Q: Which surface does this minibinder cover on its target, a DUF3127 domain-containing protein from Verrucomicrobiota?

Target: MYEMVGSVKLIEETQTFSSGFSKREFVITTEDKYPQDVKFEATKEKIEQVDRLKEGDHVKVSFNIRGNEYKGRYYVNLQAWKIENAGGEVSPSLDAAGGSSAPSGGGNLDDLEESPF

Starting binder: SPALEALNRELAAISKELTPAEVDLRELREEQKRAPSGRTARKIRRLDKRIERLYNKYDKVFDKIIEERQREEAAAQ

Here is the predicted structure of the unmutated complex.
């Protein structure tokens, strides 16, 4: 079981599949010296919790890590199952985040270009 | 615990089916966007239904894992 605290940066539109199944993705930014943007997904009735979010909300996200290899590539999804207001809480340790490609898989390295000085 | 271990095995099995299905769906959607066809549309609908079944199973098992962990934590207090 993993938890992460941060502020809501982006809430994507709900994706509805042809069978009626739906998924909604959102991004939080960790509130530490070197912030990280972390994308989560919520499915089915858990989407109601995402629907209540606004950009800038300070939240604690409880999630599971789903990771697998397929056709020589490694895929990771962070599946949120509980989103709570974290008003006034400090960001917890990131030790639970595990670090296995916390950003979406390795293929989009160019947008990390930044000034070294 | 044996109960948690069995549930975690079941979750991992469902997870192993979900990843390929989601990757294949993404590829089919890109193909349909580039070259629309009835065949590709049918494949997408079939895969959507499979993914829904897998997510339903996943959510059920995961909820049981959360419930069992909470039960074990309460017993340890």
């Amino acid at each position: 079981m993993y938890e992460m605290v941060g502020s809501v940066k982006l809430i994507e539109e709900t994706q509805t599949f042809s069978s009626g199944f739906s998924k909604r993705e959102f991004v939080i930014t960790t509130e530490d010296k070197y912030p990280q943007d972390v994308k989560f997904e919520a499915t089915k009735e858990k989407i109601e919790q995402v629907d209540r979010l606004k950009e800038g909300d300070h939240v604690k996200v409880s999630f599971n890590i789903r990771g697998n290899e397929y056709k020589g590539r490694y895929y990771v999804n962070l599946q949120a199952w509980k989103i709570e207001n974290a008003g006034g809480e400090v960001s917890p340790s990131l030790d639970a985040a595990g670090g296995s490609s916390a950003p979406s898989g390795g293929g989009n390295l160019d947008d990390l270009e930044e000034s070294p000085f | 615990s044996p109960a948690l271990e069995a549930l975690n095995r079941e979750l991992a099995a469902i997870s192993k089916e979900l990843t390929p299905a989601e990757v294949d769906l993404r590829e089919l959607r890109e193909e349909q966007k580039r070259a629309p066809s009835g065949r590709t549309a049918r494949k997408i609908r079939r895969l959507d239904k499979r993914i829904e079944r897998l997510y339903n199973k996943y959510d059920k098992v995961f909820d049981k894992i959360i419930e069992e962990r909470q039960r074990e934590e309460a017993a340890a207090q």

A: Two binder helices lie across a face made mostly of strands. The first covers the target's Arg66, Asn68, Tyr70 and Tyr75. The second runs from the target's Phe17 and Ser18, past Phe21 and Lys44, to Trp81 and Met1. All structures and binding outcomes here are computer predictions, not measurements. Each mutant is built on and compared with the reference, the best design so far.

Q: What does Lys49Gln do in the binder's second helix?

A: The prediction is essentially unchanged, so the starting design remains the reference. Lysine and glutamine both only graze the target's Ser19, which suggests the charge matters little here.

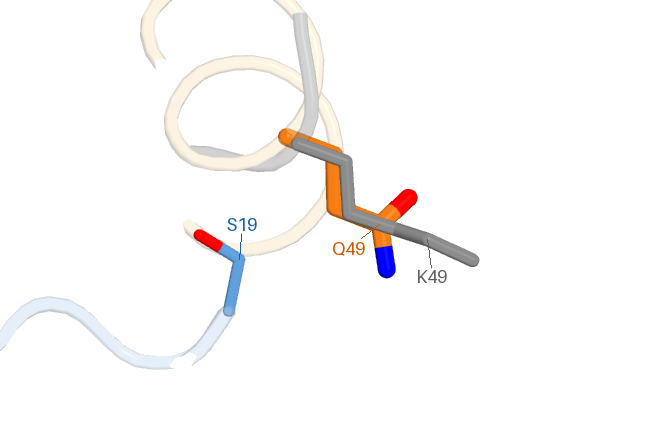
Lys49Gln, with the old side chain in gray, the new one in orange and the target's Ser19 in blue. These views use one predicted model apiece and draw its polar contacts as dashes; the discussion ignores those that don't recur across predictions.

Q: What about Leu25Phe with Ile44Ala?

A: This mutant comes out about level and is not kept. Leu25, in the first helix, rests against the target's Phe17, which the larger phenylalanine hardly reaches. In the second helix, alanine gives up only a marginal contact with the target's Ser18.

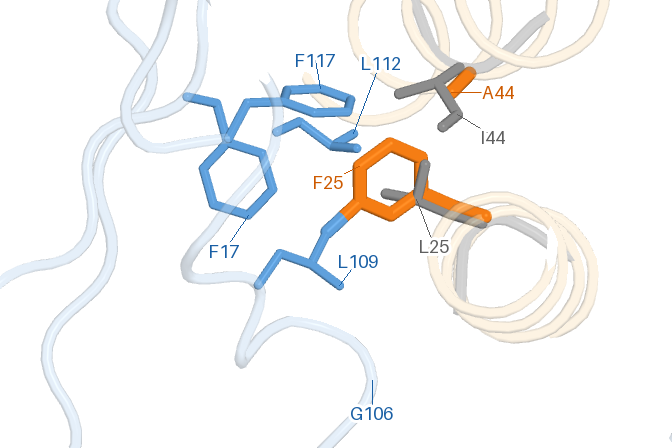
Leu25Phe and Ile44Ala with target Phe17, Leu109, Leu112 and Phe117, the old binder overlaid on the new pose.

Q: And Leu18Trp with Asp24Trp, both in the first helix?

A: They are predicted to destabilize the complex and are dropped. Trp18 keeps leucine's contact with the target's Arg66 and adds Gln79, but Trp24 loses aspartate's hydrogen bond and packing with the target's Tyr70. The binder's Tyr55 and Tyr58 also lose interactions with Arg66. Either bulky ring could be responsible.

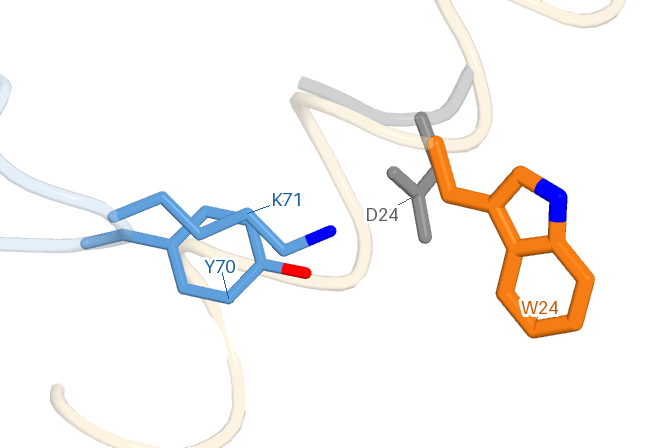
Asp24Trp with the target's Tyr70 and Lys71.

Q: How do Tyr58Thr and Ile66Met fare in the second helix?

A: They make little predicted difference, and the reference stays. Threonine gives up tyrosine's hydrogen bond to the target's Asn64 and its close fit against Arg66 and Gln79. Methionine holds the target's Trp81 but leaves Met1. A new hydrogen bond from the binder's Thr19 to Arg66 may offset these losses.

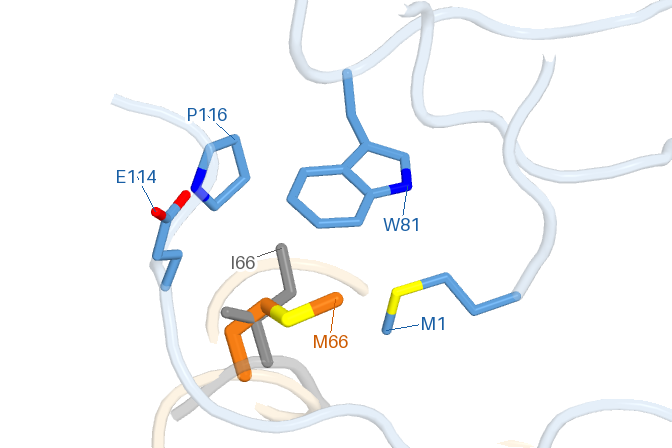
Ile66Met with target Met1, Trp81, Glu114 and Pro116, the old binder overlaid on the new pose.

Q: What happens with Arg29His and Ile51Asp?

A: The prediction is roughly a tie, so neither is retained. His29 loses faint contacts with the target's Thr16 and Phe17, and Asp51 loses isoleucine's nonpolar contact with Phe17. The binder's Tyr55 now meets that ring, perhaps compensating, while shedding its hydrogen bonds to the target's Glu41 and Arg66.

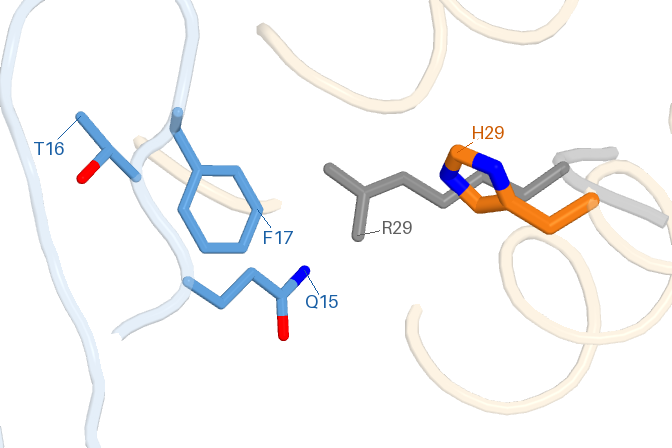
Arg29His with the target's Gln15, Thr16 and Phe17.

Q: What does Pro20Leu do in the first helix?

A: It leaves the prediction about where it is, and proline stays. Either residue lies against the target's Tyr70. The binder's Lys16 gains contact with the target's Asn68, and its Glu22 pairs with the target's Lys23, without evident benefit.

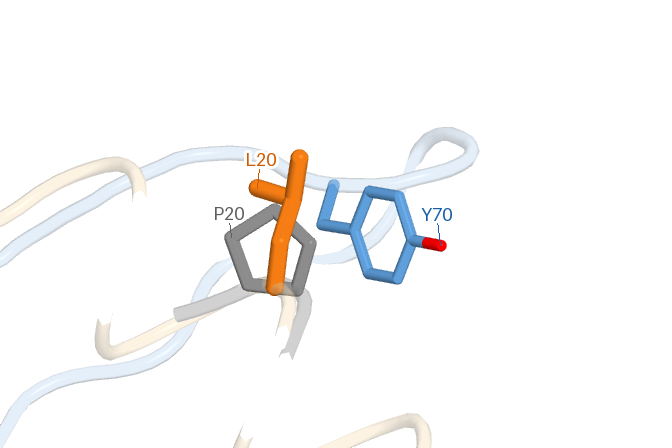
Pro20Leu with target Tyr70, the old binder overlaid on the new pose.

Q: And Arg45Tyr with Tyr58Ser?

A: This mutant is on a par with the reference and is set aside. Position 45 only skims the target's Ser18 either way. Serine abandons tyrosine's contacts with the target's Asn64, Arg66 and Gln79, while binder Glu22 gains a salt bridge to target Lys23. As with threonine, the ring at 58 looks dispensable.

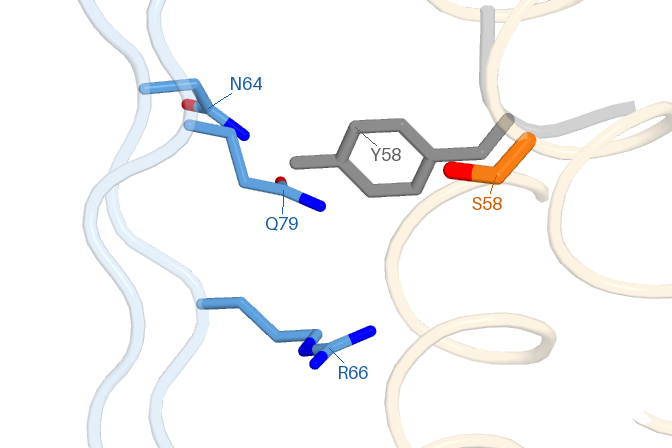
Tyr58Ser with the target's Asn64, Arg66 and Gln79.

Q: What about Asp48Glu in the second helix?

A: It comes out ahead in the prediction and becomes the reference. Both acids lie against the target's Phe17 and hydrogen-bond to the backbone and side chain of Ser18, so those contacts do not explain the gain. Glutamate's extra methylene may let it reach this loop more comfortably. The salt bridge from binder Glu22 to target Lys23 appears too, but it also occurs in mutants that tie.

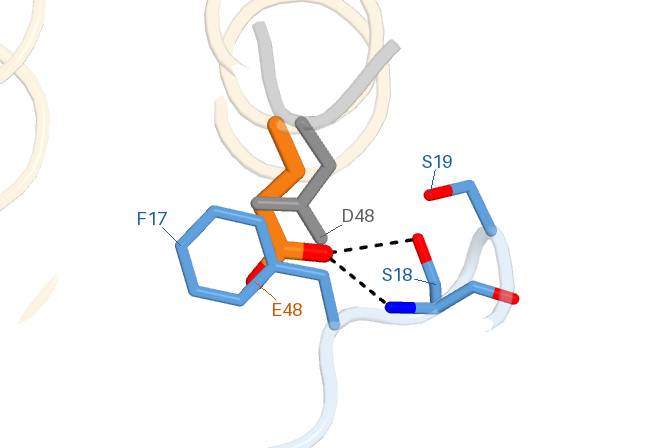
Asp48Glu with the target's Phe17, Ser18 and Ser19.

Q: How does Asp24Gln with Glu48Lys compare?

A: It falls behind in the prediction, so both acids stay. Gln24 still hydrogen-bonds to the target's Tyr70 but no longer nestles against it. Lys48 loses the target's Phe17 and Ser18, plausibly because its charged amine cannot accept hydrogen bonds as a carboxylate does. The binder's Glu52 picks up a bond to Ser18, while its Glu22 loses the bridge to Lys23.

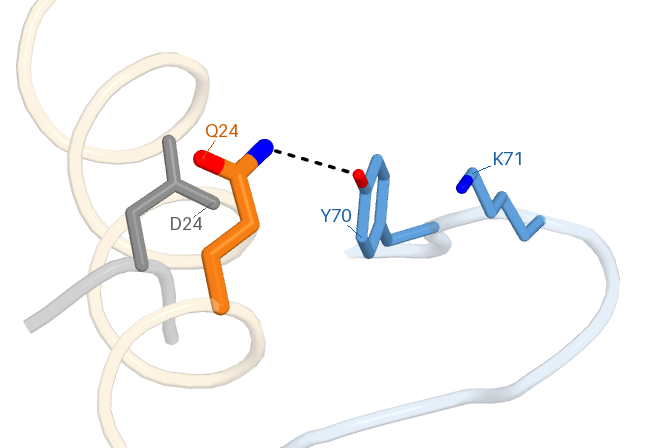
Asp24Gln with the target's Tyr70 and Lys71.

Q: What do Ser15Met and Arg69Gln do?

A: Together they are predicted to destabilize the complex, and neither is kept. In the first helix, Met15 retains contact with the target's Arg66 and a backbone hydrogen bond to Asn68, but lacks the hydroxyl that also bonds to Asn68. Late in the second helix, Gln69 largely withdraws from the target's Met1. Either loss may outweigh a new salt bridge from binder Asp59 to target Lys46.

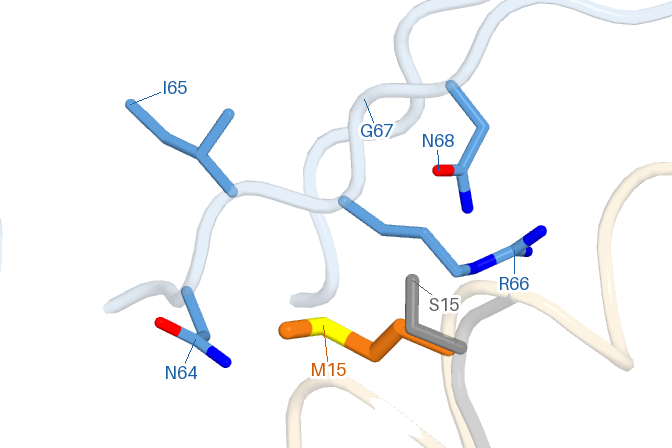
Ser15Met with the target's strand from Asn64 to Asn68.

Q: And Glu52His with Tyr55Asp, midway along the second helix?

A: The pair is predicted to stabilize the complex and joins Glu48 in the reference. His52 preserves the hydrogen bond to the target's Ser19 and the contact with Phe21, and adds packing against Ser19. Asp55 stays against Phe21 but trades tyrosine's hydrogen bonds to the target's Glu41 and Arg66 for one to Thr43, plus a backbone hydrogen bond and a salt bridge with Lys44. Binder Ile51 also reaches Phe21, and binder Asp59 pairs with target Lys46, though near the like-charged Glu45. An acid seems well suited beside these lysines, but neither replacement can be credited alone.

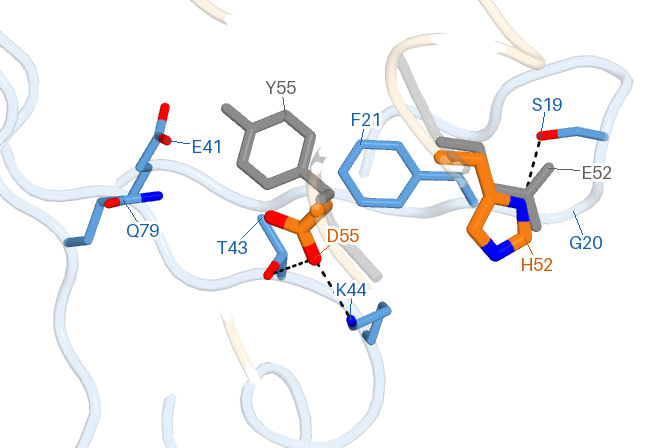
Tyr55Asp and Glu52His with target Ser19, Phe21, Glu41, Thr43 and Lys44.

Q: What about Glu48Arg with Asp59Phe?

A: This mutant comes out far behind in the prediction and is discarded. Arg48 loses the hydrogen bonds to the target's Ser18 and scarcely meets Phe17. Phe59 exchanges salt bridges with the target's Lys44 and Lys46 for contact with Thr43 and Gln79. The binder shifts, and its Leu25 and Ile51 come away from Phe17. Removing either acid could contribute.

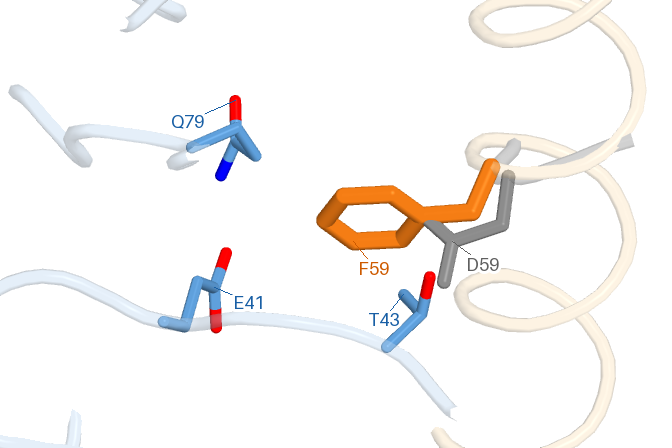
Asp59Phe with target Glu41, Thr43 and Gln79, the old binder overlaid on the new pose.

Q: And Glu48Leu alone?

A: It is predicted to destabilize the complex greatly, so glutamate stays. Leucine's side chain cannot hydrogen-bond and merely brushes the target's Ser18 and Ser19. The target's Phe17 loses its packing with binder positions 25, 48 and 51. This lone replacement suggests that the carboxylate secures the loop and supports the nonpolar contacts around it.

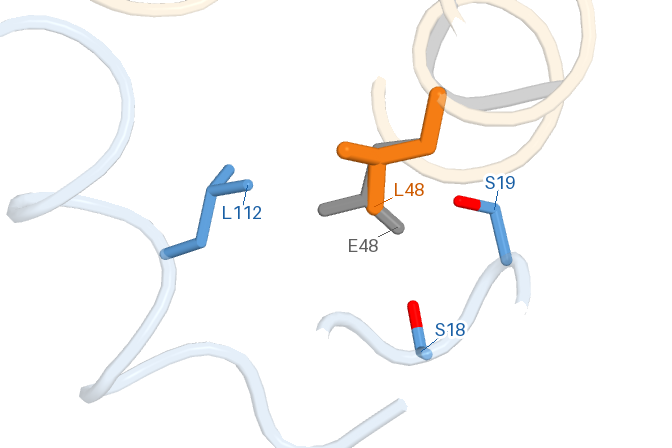
Glu48Leu with target Ser18, Ser19 and Leu112, the old binder overlaid on the new pose.

Q: How do Leu11Thr and Lys16Tyr fare in the first helix?

A: The prediction puts them behind, leaving the reference as it is. Thr11 loses a glancing contact with the target's Asn64, and position 16 stays at the fringe of Asn68, which explains little. The cost may be indirect, since binder Tyr58 loses its hold on target Gln79, and binder Ile66 on target Met1.

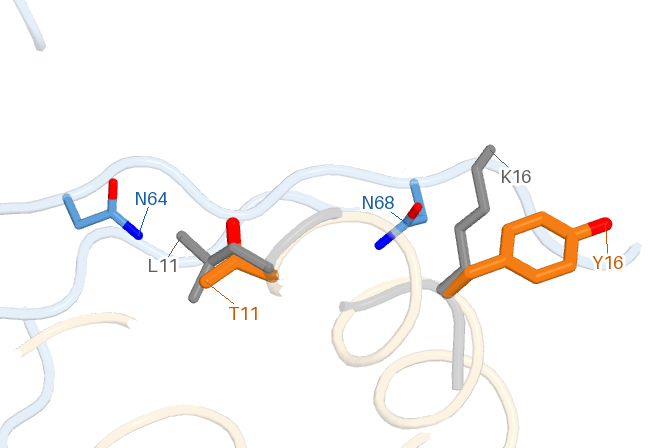
Lys16Tyr and Leu11Thr with the target's Asn64 and Asn68.

Q: What happens with Arg29Gly and Arg69Ser?

A: A large destabilization is predicted, and both arginines stay. Gly29 loses light contacts with the target's Gln15 and Phe17, and the short Ser69 hardly reaches the target's Met1. The binder's Leu25 and Ile51 also slip off Phe17. Glycine may loosen the first helix, although both mutants that shorten Arg69 fall behind, so that position may matter too.

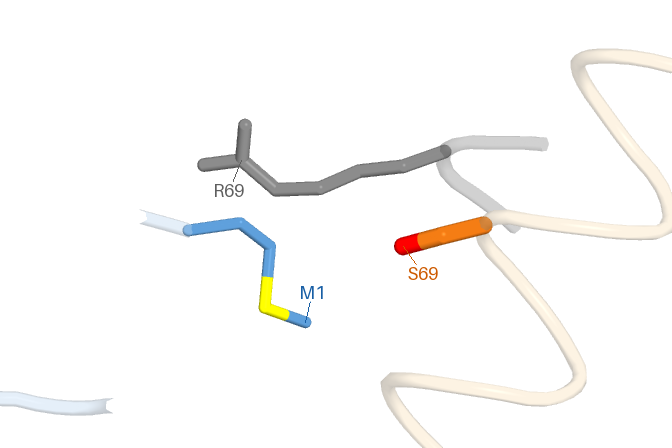
Arg69Ser with the target's Met1.

Q: And Thr19Trp with Lys49Ser?

A: This mutant lands far behind in the prediction and is dropped. It cannot be placed reliably on the target, so its contacts are unknown. In the reference, Thr19 hydrogen-bonds to the target's Asn68 and fits against Asn68 and Tyr75, while Lys49 is peripheral. A tryptophan too large for that space is a plausible but unproven cause.

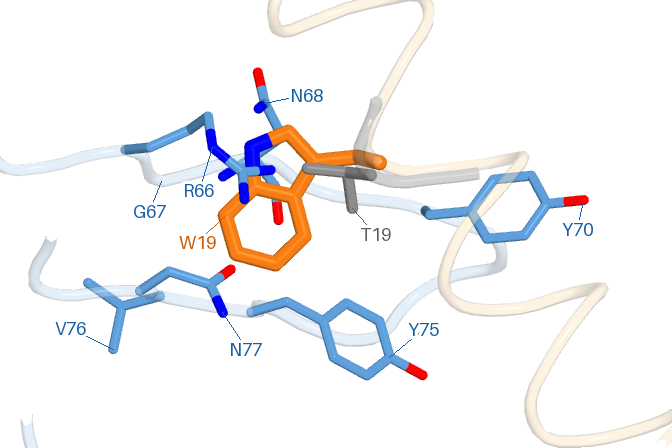
Thr19Trp overlaid on the earlier design's pose, with target Arg66, Asn68, Tyr70, Tyr75 and Asn77.

Q: What about Leu18Gln with Ile66Leu?

A: The pair comes out ahead in the prediction and is carried into the reference. Gln18 lies along the target's Arg66 as leucine does, and its amide adds a hydrogen bond to it. The binder's Leu66 keeps isoleucine's contacts with the target's Met1 and Trp81. Binder Asp55 gains packing against target Lys44, while binder Tyr58 eases off Arg66 and Gln79. The added hydrogen bond is an appealing explanation, but leucine's shape could also contribute.

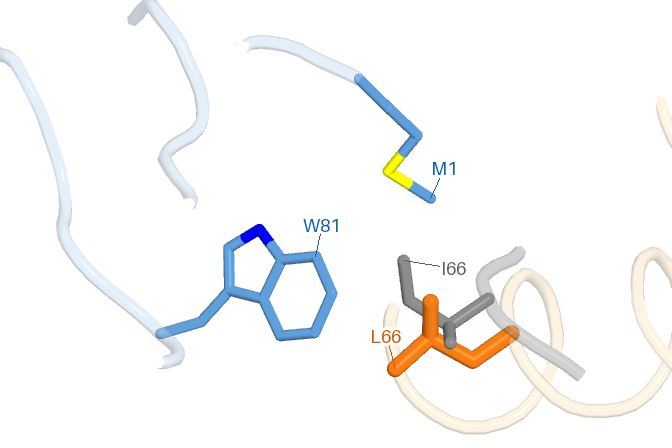
Ile66Leu with the target's Met1 and Trp81.

Q: What does Asp24Tyr do?

A: It is predicted to destabilize the complex severely, so aspartate stays. Asp24 sits against the target's Tyr70, hydrogen-bonds to it and forms a salt bridge with Lys71, whereas tyrosine finds no lasting partner. The binder's Gln18 and Glu22 also lose interactions with the target's Arg66. A small acid appears to suit this site much better than a large ring.

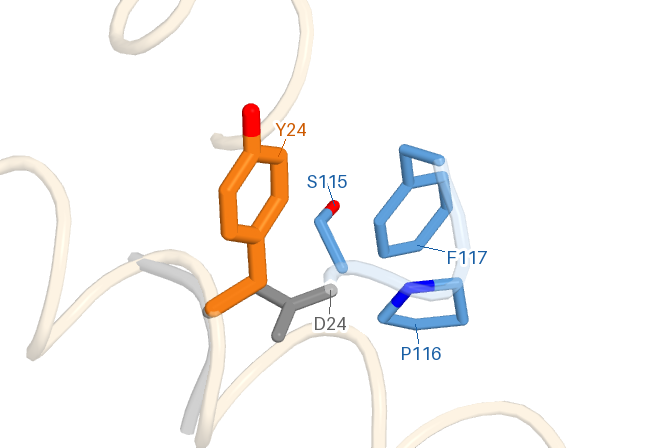
Asp24Tyr with target Ser115, Pro116 and Phe117, the old binder overlaid on the new pose.

Q: Which design is best overall?

A: The one carrying Leu18Gln, Asp48Glu, Glu52His, Tyr55Asp and Ile66Leu. It comes out far ahead of the start in the prediction, with a confidently modelled interface.

Its sequence: SPALEALNRELAAISKEQTPAEVDLRELREEQKRAPSGRTARKIRRLEKRIHRLDNKYDKVFDKILEERQREEAAAQ

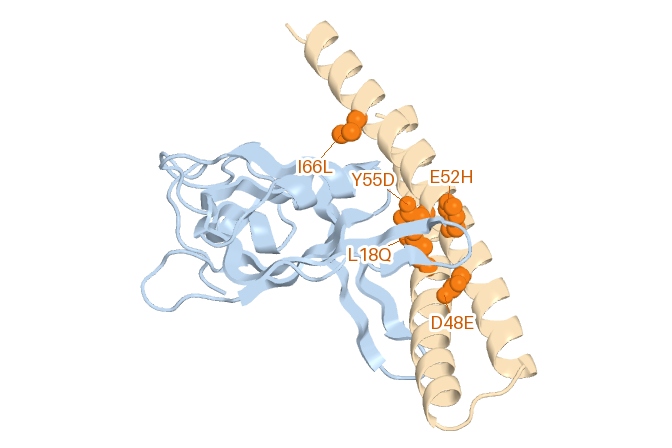
The final complex, with the target in pale blue, the binder in pale orange and the side chains that differ from the start as orange spheres.

Q: What does this target want from a binder?

A: The predictions most clearly favor acids at binder positions 48 and 24: glutamate for the target's Ser18 loop, and aspartate for its Tyr70 and Lys71. Evidence from paired replacements also favors binder Asp55 and Asp59 beside the target's Lys44 and Lys46, histidine at 52 against its Ser19 and Phe21, and glutamine at 18 along its Arg66.

The favored design keeps small hydroxyl side chains at 15 and 19 for the target's Asn68, nonpolar ones at 25 and 51 for Phe17, and nonpolar ones at 62 and 66 for Met1 and Trp81, with binder Arg69 also covering Met1. Binder positions 20, 49 and 58 appear more forgiving, and paired replacements involving 25 or 51 are tolerated in the starting design.

The predictions argue against leucine or a positive charge at 48 and large aromatic rings at 24. More tentatively, they discourage bulk at 15 or 19, glycine at 29, removing the acid at 59 and shortening Arg69.